Student: The target is a DUF695 domain-containing protein from Bacteroidota, and the binder is a nanobody.

Target sequence: MNSEALNFINTDILNEKDKVIISFNRFSGIDEIHELDMKLYENIPKVIGRYDGHEIAMDDSHGTLFAYGNNAEKLFKAMQPILNEFDFLNEASVYLYFNKEDETFSELEFIMNK

Starting nanobody: EVQLVESGGGLVQPGGSLRLSCAASGFAGIYGAMSWVRQAPGKGLEWVATIAGFEGKTDYVDSVKGRFTISRDNAKKSLYLQMNSLRAEDTAVYYCAKQDTDNPGSEYRGQGTLVTVSS

Here is the predicted structure of the unmutated complex.
Amino acid sequence: MNSEALNFINTDILNEKDKVIISFNRFSGIDEIHELDMKLYENIPKVIGRYDGHEIAMDDSHGTLFAYGNNAEKLFKAMQPILNEFDFLNEASVYLYFNKEDETFSELEFIMNK
Amino acid sequence: EVQLVESGGGLVQPGGSLRLSCAASGFAGIYGAMSWVRQAPGKGLEWVATIAGFEGKTDYVDSVKGRFTISRDNAKKSLYLQMNSLRAEDTAVYYCAKQDTDNPGSEYRGQGTLVTVSS
């Protein structure tokens, strides 16, 4: 089963058209990820967006964080102080996804620097 | 490898009900938002409903509001669509969709399950 460039997941949920995806390839255990979950959940202003959880590969080799908002840049800036508290996110990949009016998108990808 | 498998489709009379399921595998965690989309014969894909991964927040296309309910069971890695008061125009192949974490501009979908609403 192959993925396709489709954008069904985040459109139209309360104007949450944009995504922030954080990919990391190291962590020392599930407890630190759960701590990160709760801090992101509690500390992103609702007017900017929301944290929507994590996914870990079955072999524990990498993981992903999901967040949605109305502007991916503002959402990432709100997340960034929290992300910087967690050493395992050093050099994590950041993906900003900007949904456009014509059902196309633009994106920005970079590495977190600490 | 991520897999999505839809089930629960079938033939039903107008006004009837069906419950669709989507079994997801190949990952761990809460795994973000998931959606149902559908494709009627000879038509393009139409978004039907989305449910958030963390807070359970939902949204629906206007044509199904009040009739369809999306839900999820994260422990079973399952997504559901309860469809009530079915109409002929709901006839379609229904797919579940999930974010592709290796290619964030893309989404996975399953092979689909056929729902036919006919007298």

Where do they meet?

Tutor: The site spans target strands carrying K19, D52 to I56, F66 and Y95, helix residues including I13 and Y41, and the N-terminal stretch through I9. All three binder CDR loops and part of the framework make contact. Numbering runs sequentially along each chain rather than by an antibody scheme. Every structure and outcome here is a computed prediction about the interface, not a measurement.

Student: The first variant has A28->W, E55->I and Q99->D. Binder A28 in CDR1 pairs backbones with target I56, binder E55 in CDR2 touches target Y41 and forms a salt bridge with K46, and binder Q99 in CDR3 hydrogen-bonds to target K19 and touches F66. Should it bind worse than the start?

Tutor: Yes, it is predicted to be far worse. No reliable bound arrangement emerges, so the loss cannot be traced to any one substitution. The start remains the working design.

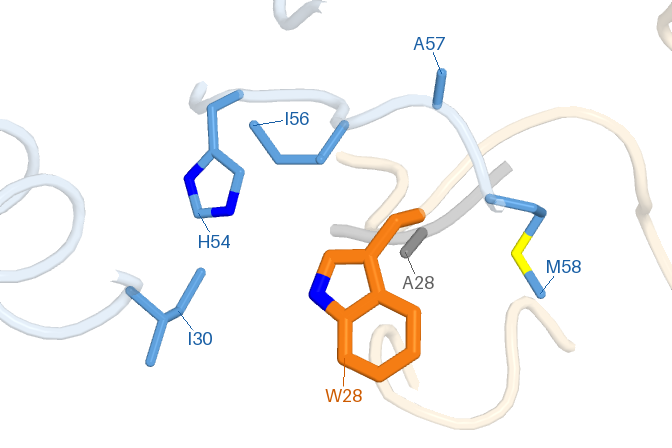
Binder A28->W near target H54, I56 and M58, with the old side chain gray, the new one orange and target residues blue. Here and below, any dashes link polar atoms that lie close in one sampled model; the text goes by what most predictions agree on, which may be fewer bonds.

Student: Binder A33 meets target D52 and Y68, binder S35 hydrogen-bonds to the target's F8 backbone, and binder F54 rests against target Y41 and D52. Is it true that A33->K, S35->L and F54->R would leave binding unaffected?

Tutor: No, predicted binding drops sharply, and the nanobody's placement becomes uncertain. Enlarging two small side chains or trading an aromatic ring for a charge could each be responsible.

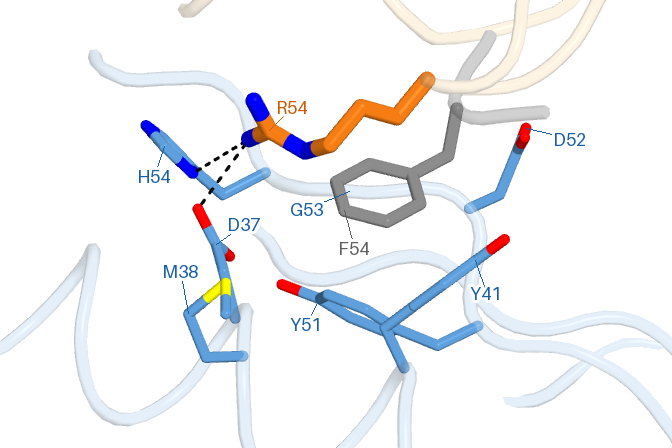
Binder F54->R near target D37, M38, Y41 and D52.

Student: Binder D59, in CDR2, lies against target I13. Any benefit from D59->L?

Tutor: None. It is a large predicted liability, with no dependable pose. Leucine seems a natural partner for isoleucine, but matching a hydrophobic neighbour is apparently not enough here.

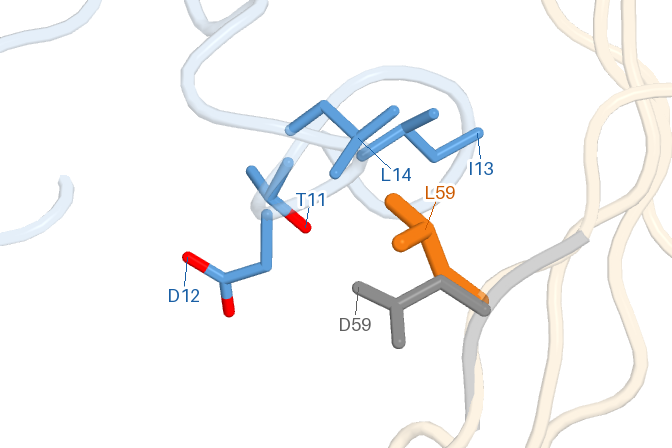
Binder D59->L laid onto the earlier design's pose, near target D12, I13 and L14.

Student: Should D59->H, at that same contact with target I13, bind worse than the working design?

Tutor: Yes, far worse in the prediction, again without a trustworthy pose. Histidine and leucine differ chemically but both take more room than aspartate, which suggests limited space.

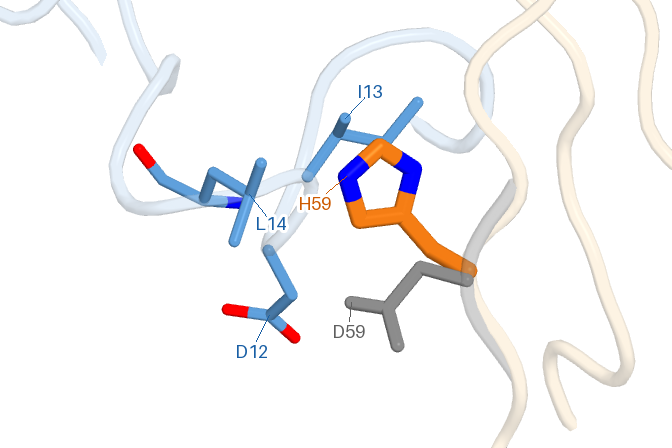
Binder D59->H laid onto the earlier design's pose, near target D12, I13 and L14.

Student: Binder K98, in CDR3, forms a salt bridge with target E55. Would K98->V leave binding unchanged?

Tutor: No, computed binding falls steeply, and no convincing complex forms. Valine is short and uncharged, so losing the salt bridge is a likely cause, though the loop's shape could also change.

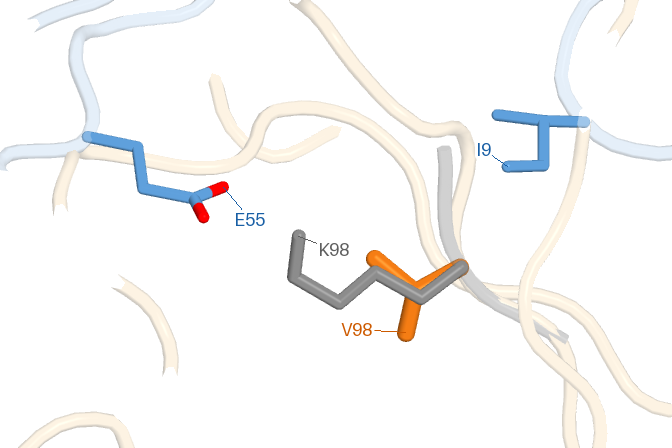
Binder K98->V laid onto the earlier design's pose, near target I9 and E55.

Student: Back at binder D59, beside target I13, is there any gain from D59->I?

Tutor: None. It is predicted to bind worse, though less severely than with leucine or histidine. Its contacts are uncertain, but the result fits the idea that bulk is unwelcome here.

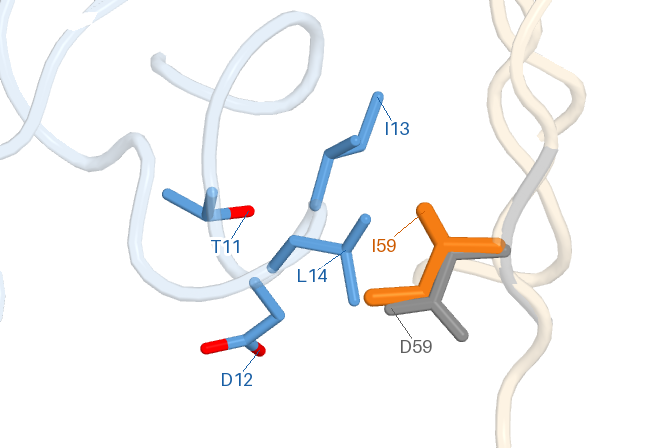
Binder D59->I laid onto the earlier design's pose, near target D12, I13 and L14.

Student: D59->G removes the side chain that meets target I13. Should that bind worse?

Tutor: No, it is predicted to bind better, and it becomes the working design. G59 only grazes target I13 and L14. Nearby, binder K57 gains a hydrogen bond to the target's L14 backbone and no longer sits close to the like charge of target R50. Extra room or flexibility may let CDR2 settle more comfortably.

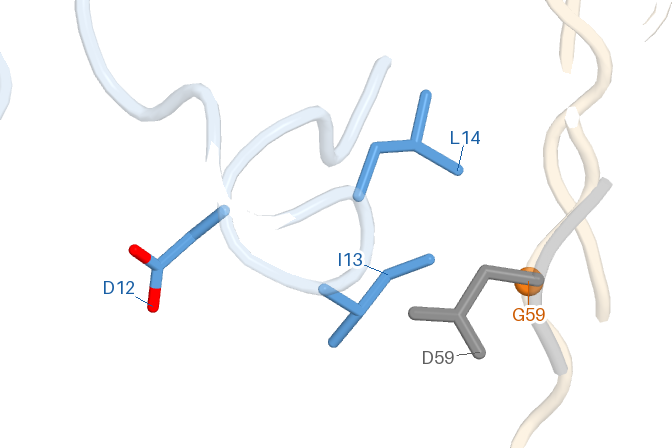
Binder D59->G near target D12, I13 and L14.

Student: Next are A52->S, Q99->E and E107->D. Binder A52 brushes target R50 and D52, and binder Q99 meets target K19, I21 and F66. Binder E107, in CDR3, pairs backbones with target E4, lies along L6 to I9, and hydrogen-bonds to the F8 and I9 backbone. Is binding unaffected?

Tutor: No, it is expected to drop, and the pose is unresolved. Aspartate at 107 keeps the charge but may lack the reach, although either accompanying substitution could also matter.

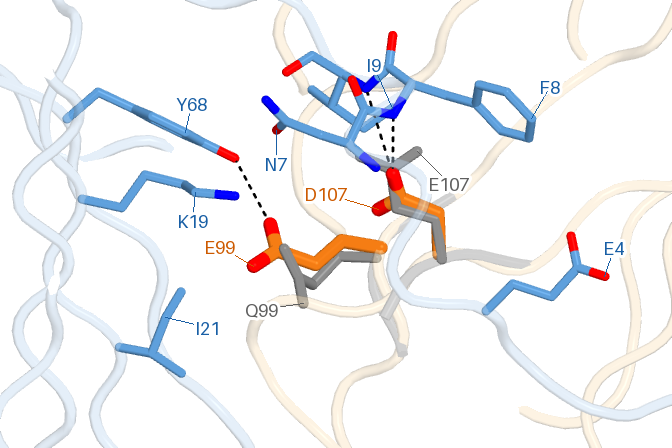
Binder E107->D and Q99->E near target E4, F8, I9 and K19.

Student: Binder A33 hydrogen-bonds through its backbone to target D52 and Y68. Binder G105 skims target E4 to L6 and Y97, while binder S106 bonds to the target's E4 backbone. Any benefit from A33->D, G105->V and S106->I?

Tutor: None. The predicted loss is large, with no clear placement. Aspartate might repel target D52, and the branched side chains might distort CDR3, but these effects cannot be separated.

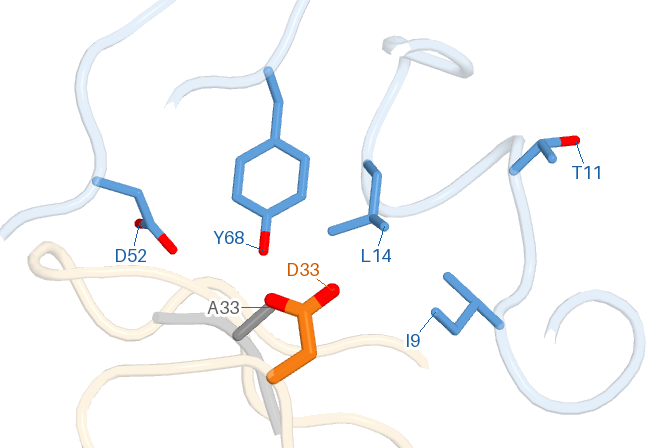
Binder A33->D near target I9, D52 and Y68.

Student: Binder I30 touches target G53 and pairs backbones with H54, binder A33 sits against target D52 and Y68, and binder Y108 covers target N2 and S3. Should I30->L, A33->S and Y108->L weaken binding?

Tutor: No, modelled binding improves, and all three enter the working design. L30 keeps the backbone pairing, S33 adds side-chain hydrogen bonds to target R50 and D52, and L108 rests on target M1 and S3. Binder P104 gains contact with target I21, while binder F54 and K57 lose polar contacts. A small hydroxyl plausibly suits the target's R50 and D52, but serine's share of the gain is unknown.

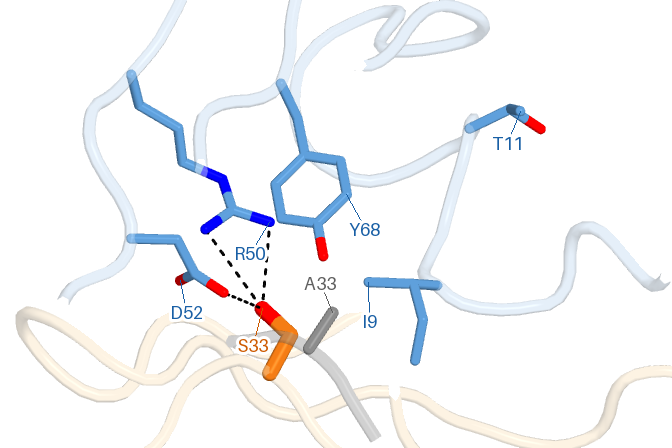
Binder A33->S near target R50, D52 and Y68.

Student: Binder G32 lightly touches target D52 and F66, binder T50 contacts target I13, and the backbone of binder G53 bonds to target D52. Would G32->S, T50->I and G53->A leave binding as it is?

Tutor: No, predicted binding declines. S32, I50 and A53 add packing against target F66, L14 and D52, respectively, but binder S106 loses target E4 and binder E107 loses target N7. Filling space in one region may disturb the fit in another.

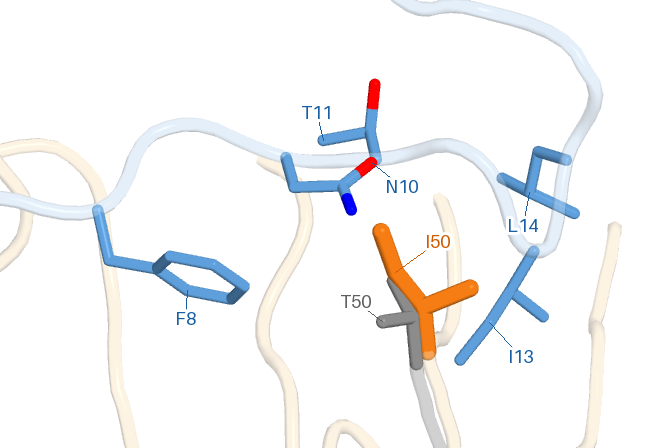
Binder T50->I near target F8, I13 and L14.

Student: Binder S33 bonds to target R50 and D52, and binder E107 holds target E4 and L6 to I9. Any advantage in S33->K with E107->H?

Tutor: None, the pair is a predicted liability. K33 gains a salt bridge with target E16 but gives up serine's side-chain bonds. H107 loses the bonds to the target's F8 and I9 backbone, and binder Y31 loses its pairing with target H54. The new salt bridge apparently cannot make up for such losses.

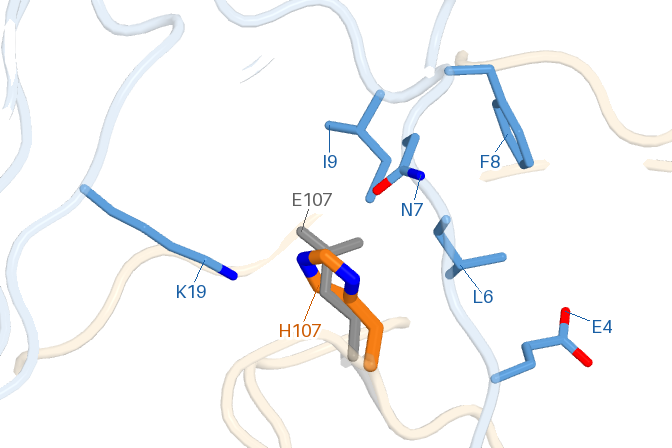
Binder E107->H near target E4, L6, F8 and I9.

Student: Binder T50 touches target I13, and binder D100 hydrogen-bonds to target S3. Should T50->I with D100->Y bind worse?

Tutor: Yes, far worse by prediction, with no reliable pose to explain why. Both variants containing I50 lose ground, which casts suspicion on it, but neither isolates it.

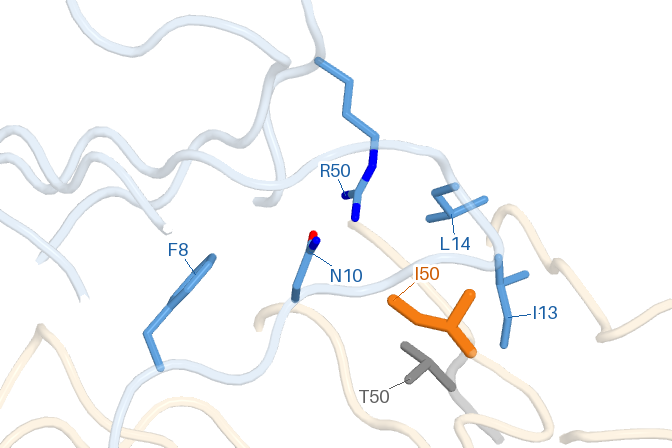
Binder T50->I near target F8, I13, L14 and R50.

Student: Binder G59 hardly reaches target I13, and binder D100 still bonds to target S3. Is it true that G59->D with D100->N would make no difference?

Tutor: No, predicted binding rises, and this becomes the working design. D59 again lies against target I13, N100 keeps the bond to target S3, and binder S106 loses its bond to the target's E4 backbone. Since glycine beats aspartate at 59 in the earlier setting, removing the charge at 100 may be what helps. That is an inference, and the contacts do not settle it.

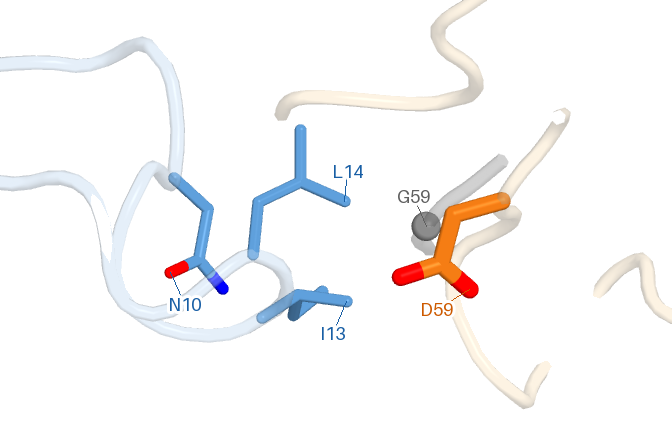
Binder G59->D near target N10, I13 and L14.

Student: Binder E107 now pairs backbones with target E4 and touches L6 and I9, while binder L108 contacts target M1 and S3. Any benefit from E107->D with L108->Y?

Tutor: None. Computed binding is far worse. D107 retains only target L6, Y108 finds no stable partner, and binder P104 and G105 lose target Y95. Earlier designs accommodate Y108, so the shorter side chain at 107 is the likelier cause, though unproven.

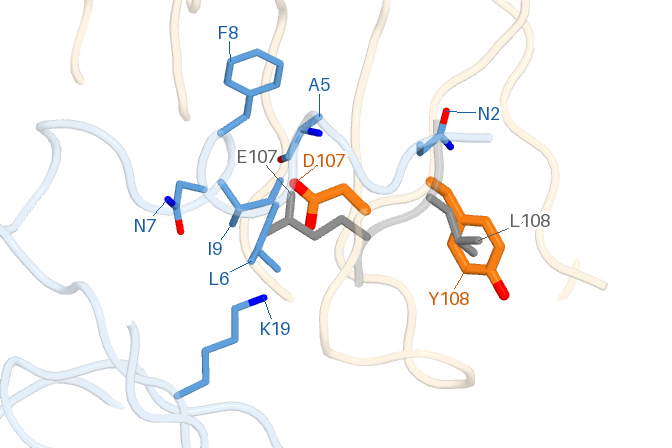
Binder E107->D and L108->Y near target N2, L6 and I9.

Student: Binder A28 pairs backbones with target I56 and nestles against I56 and M58, and binder L108 meets target M1 and S3. Should A28->L with L108->V bind worse?

Tutor: Yes, it is predicted to be worse than the working design. L28 makes the same contacts as alanine, whereas V108 loses target S3 and binder G105 loses its bond to target Y95. Valine may be too short to support this part of CDR3, though L28 could contribute.

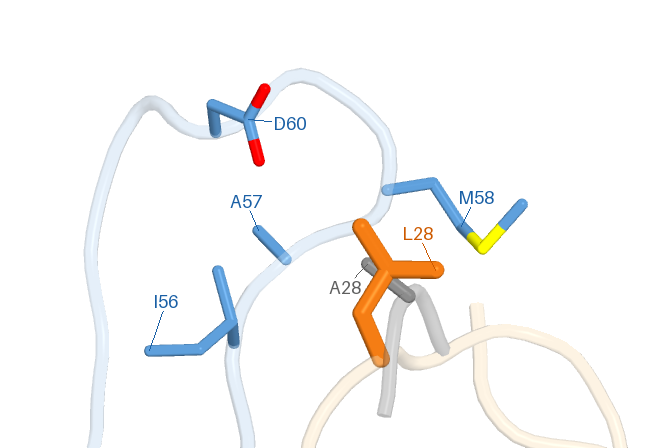
Binder A28->L near target I56, A57 and M58.

Student: Binder F27 leans on target E55, and binder E107 meets target E4, L6 and I9. Would F27->S with E107->M leave binding unaffected?

Tutor: No, it is expected to fall greatly. S27 keeps contact with target E55 and adds a hydrogen bond. M107, however, loses the backbone pairing and only brushes target S3 and L6, and binder G105 again loses its bond to target Y95. This points toward a loosened CDR3 without clearing S27.

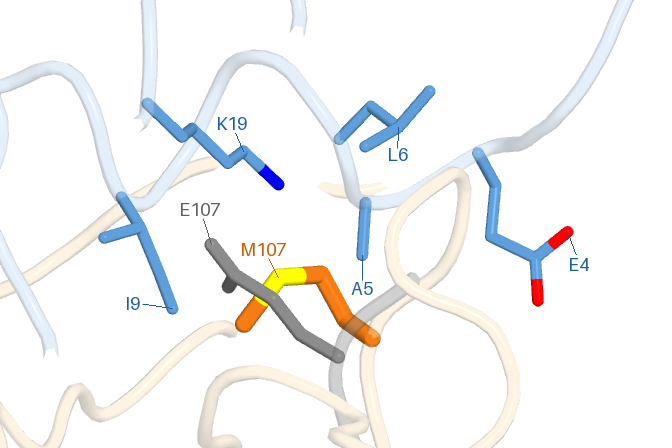
Binder E107->M near target E4, L6 and I9.

Student: Which design is best overall?

Tutor: The one carrying I30->L, A33->S, D100->N and Y108->L, with position 59 back at its original aspartate. It is predicted to bind far better than the start, with moderate confidence in the modelled interface.

Its sequence is: EVQLVESGGGLVQPGGSLRLSCAASGFAGLYGSMSWVRQAPGKGLEWVATIAGFEGKTDYVDSVKGRFTISRDNAKKSLYLQMNSLRAEDTAVYYCAKQNTDNPGSELRGQGTLVTVSS

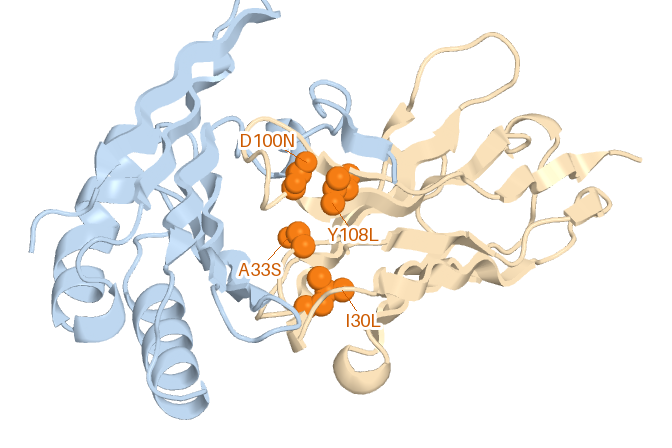
The whole final complex, with the target pale blue, the binder pale orange and side chains that differ from the start as orange spheres.

Student: What does this target want from a binder?

Tutor: The predictions favor backbone pairing in two regions: binder A28 and Y31 with target I56 and H54, and binder E107 and R109 with target E4 and N2. Around these, they favor keeping hydrophobic binder V37 and L45 on target F8, aromatic W47 on target I13, and aromatic F54 against target M38 and Y41. Binder position 98 appears to need a positive side chain that reaches target E55, while binder Q99, P104 and G105 hold the strand surface around target K19 and Y95.

The best combination has a small hydroxyl at binder 33, a neutral amide at 100, leucines at 30 and 108, and glutamate at 107, though those preferences all come from grouped substitutions. The predictions argue against bulky side chains at binder 59, where glycine or aspartate fits, and against valine at 98. Every variant replacing E107 also fares worse, and added contacts elsewhere bring no predicted gain when CDR3 loses its backbone pairing with the target's N-terminal stretch.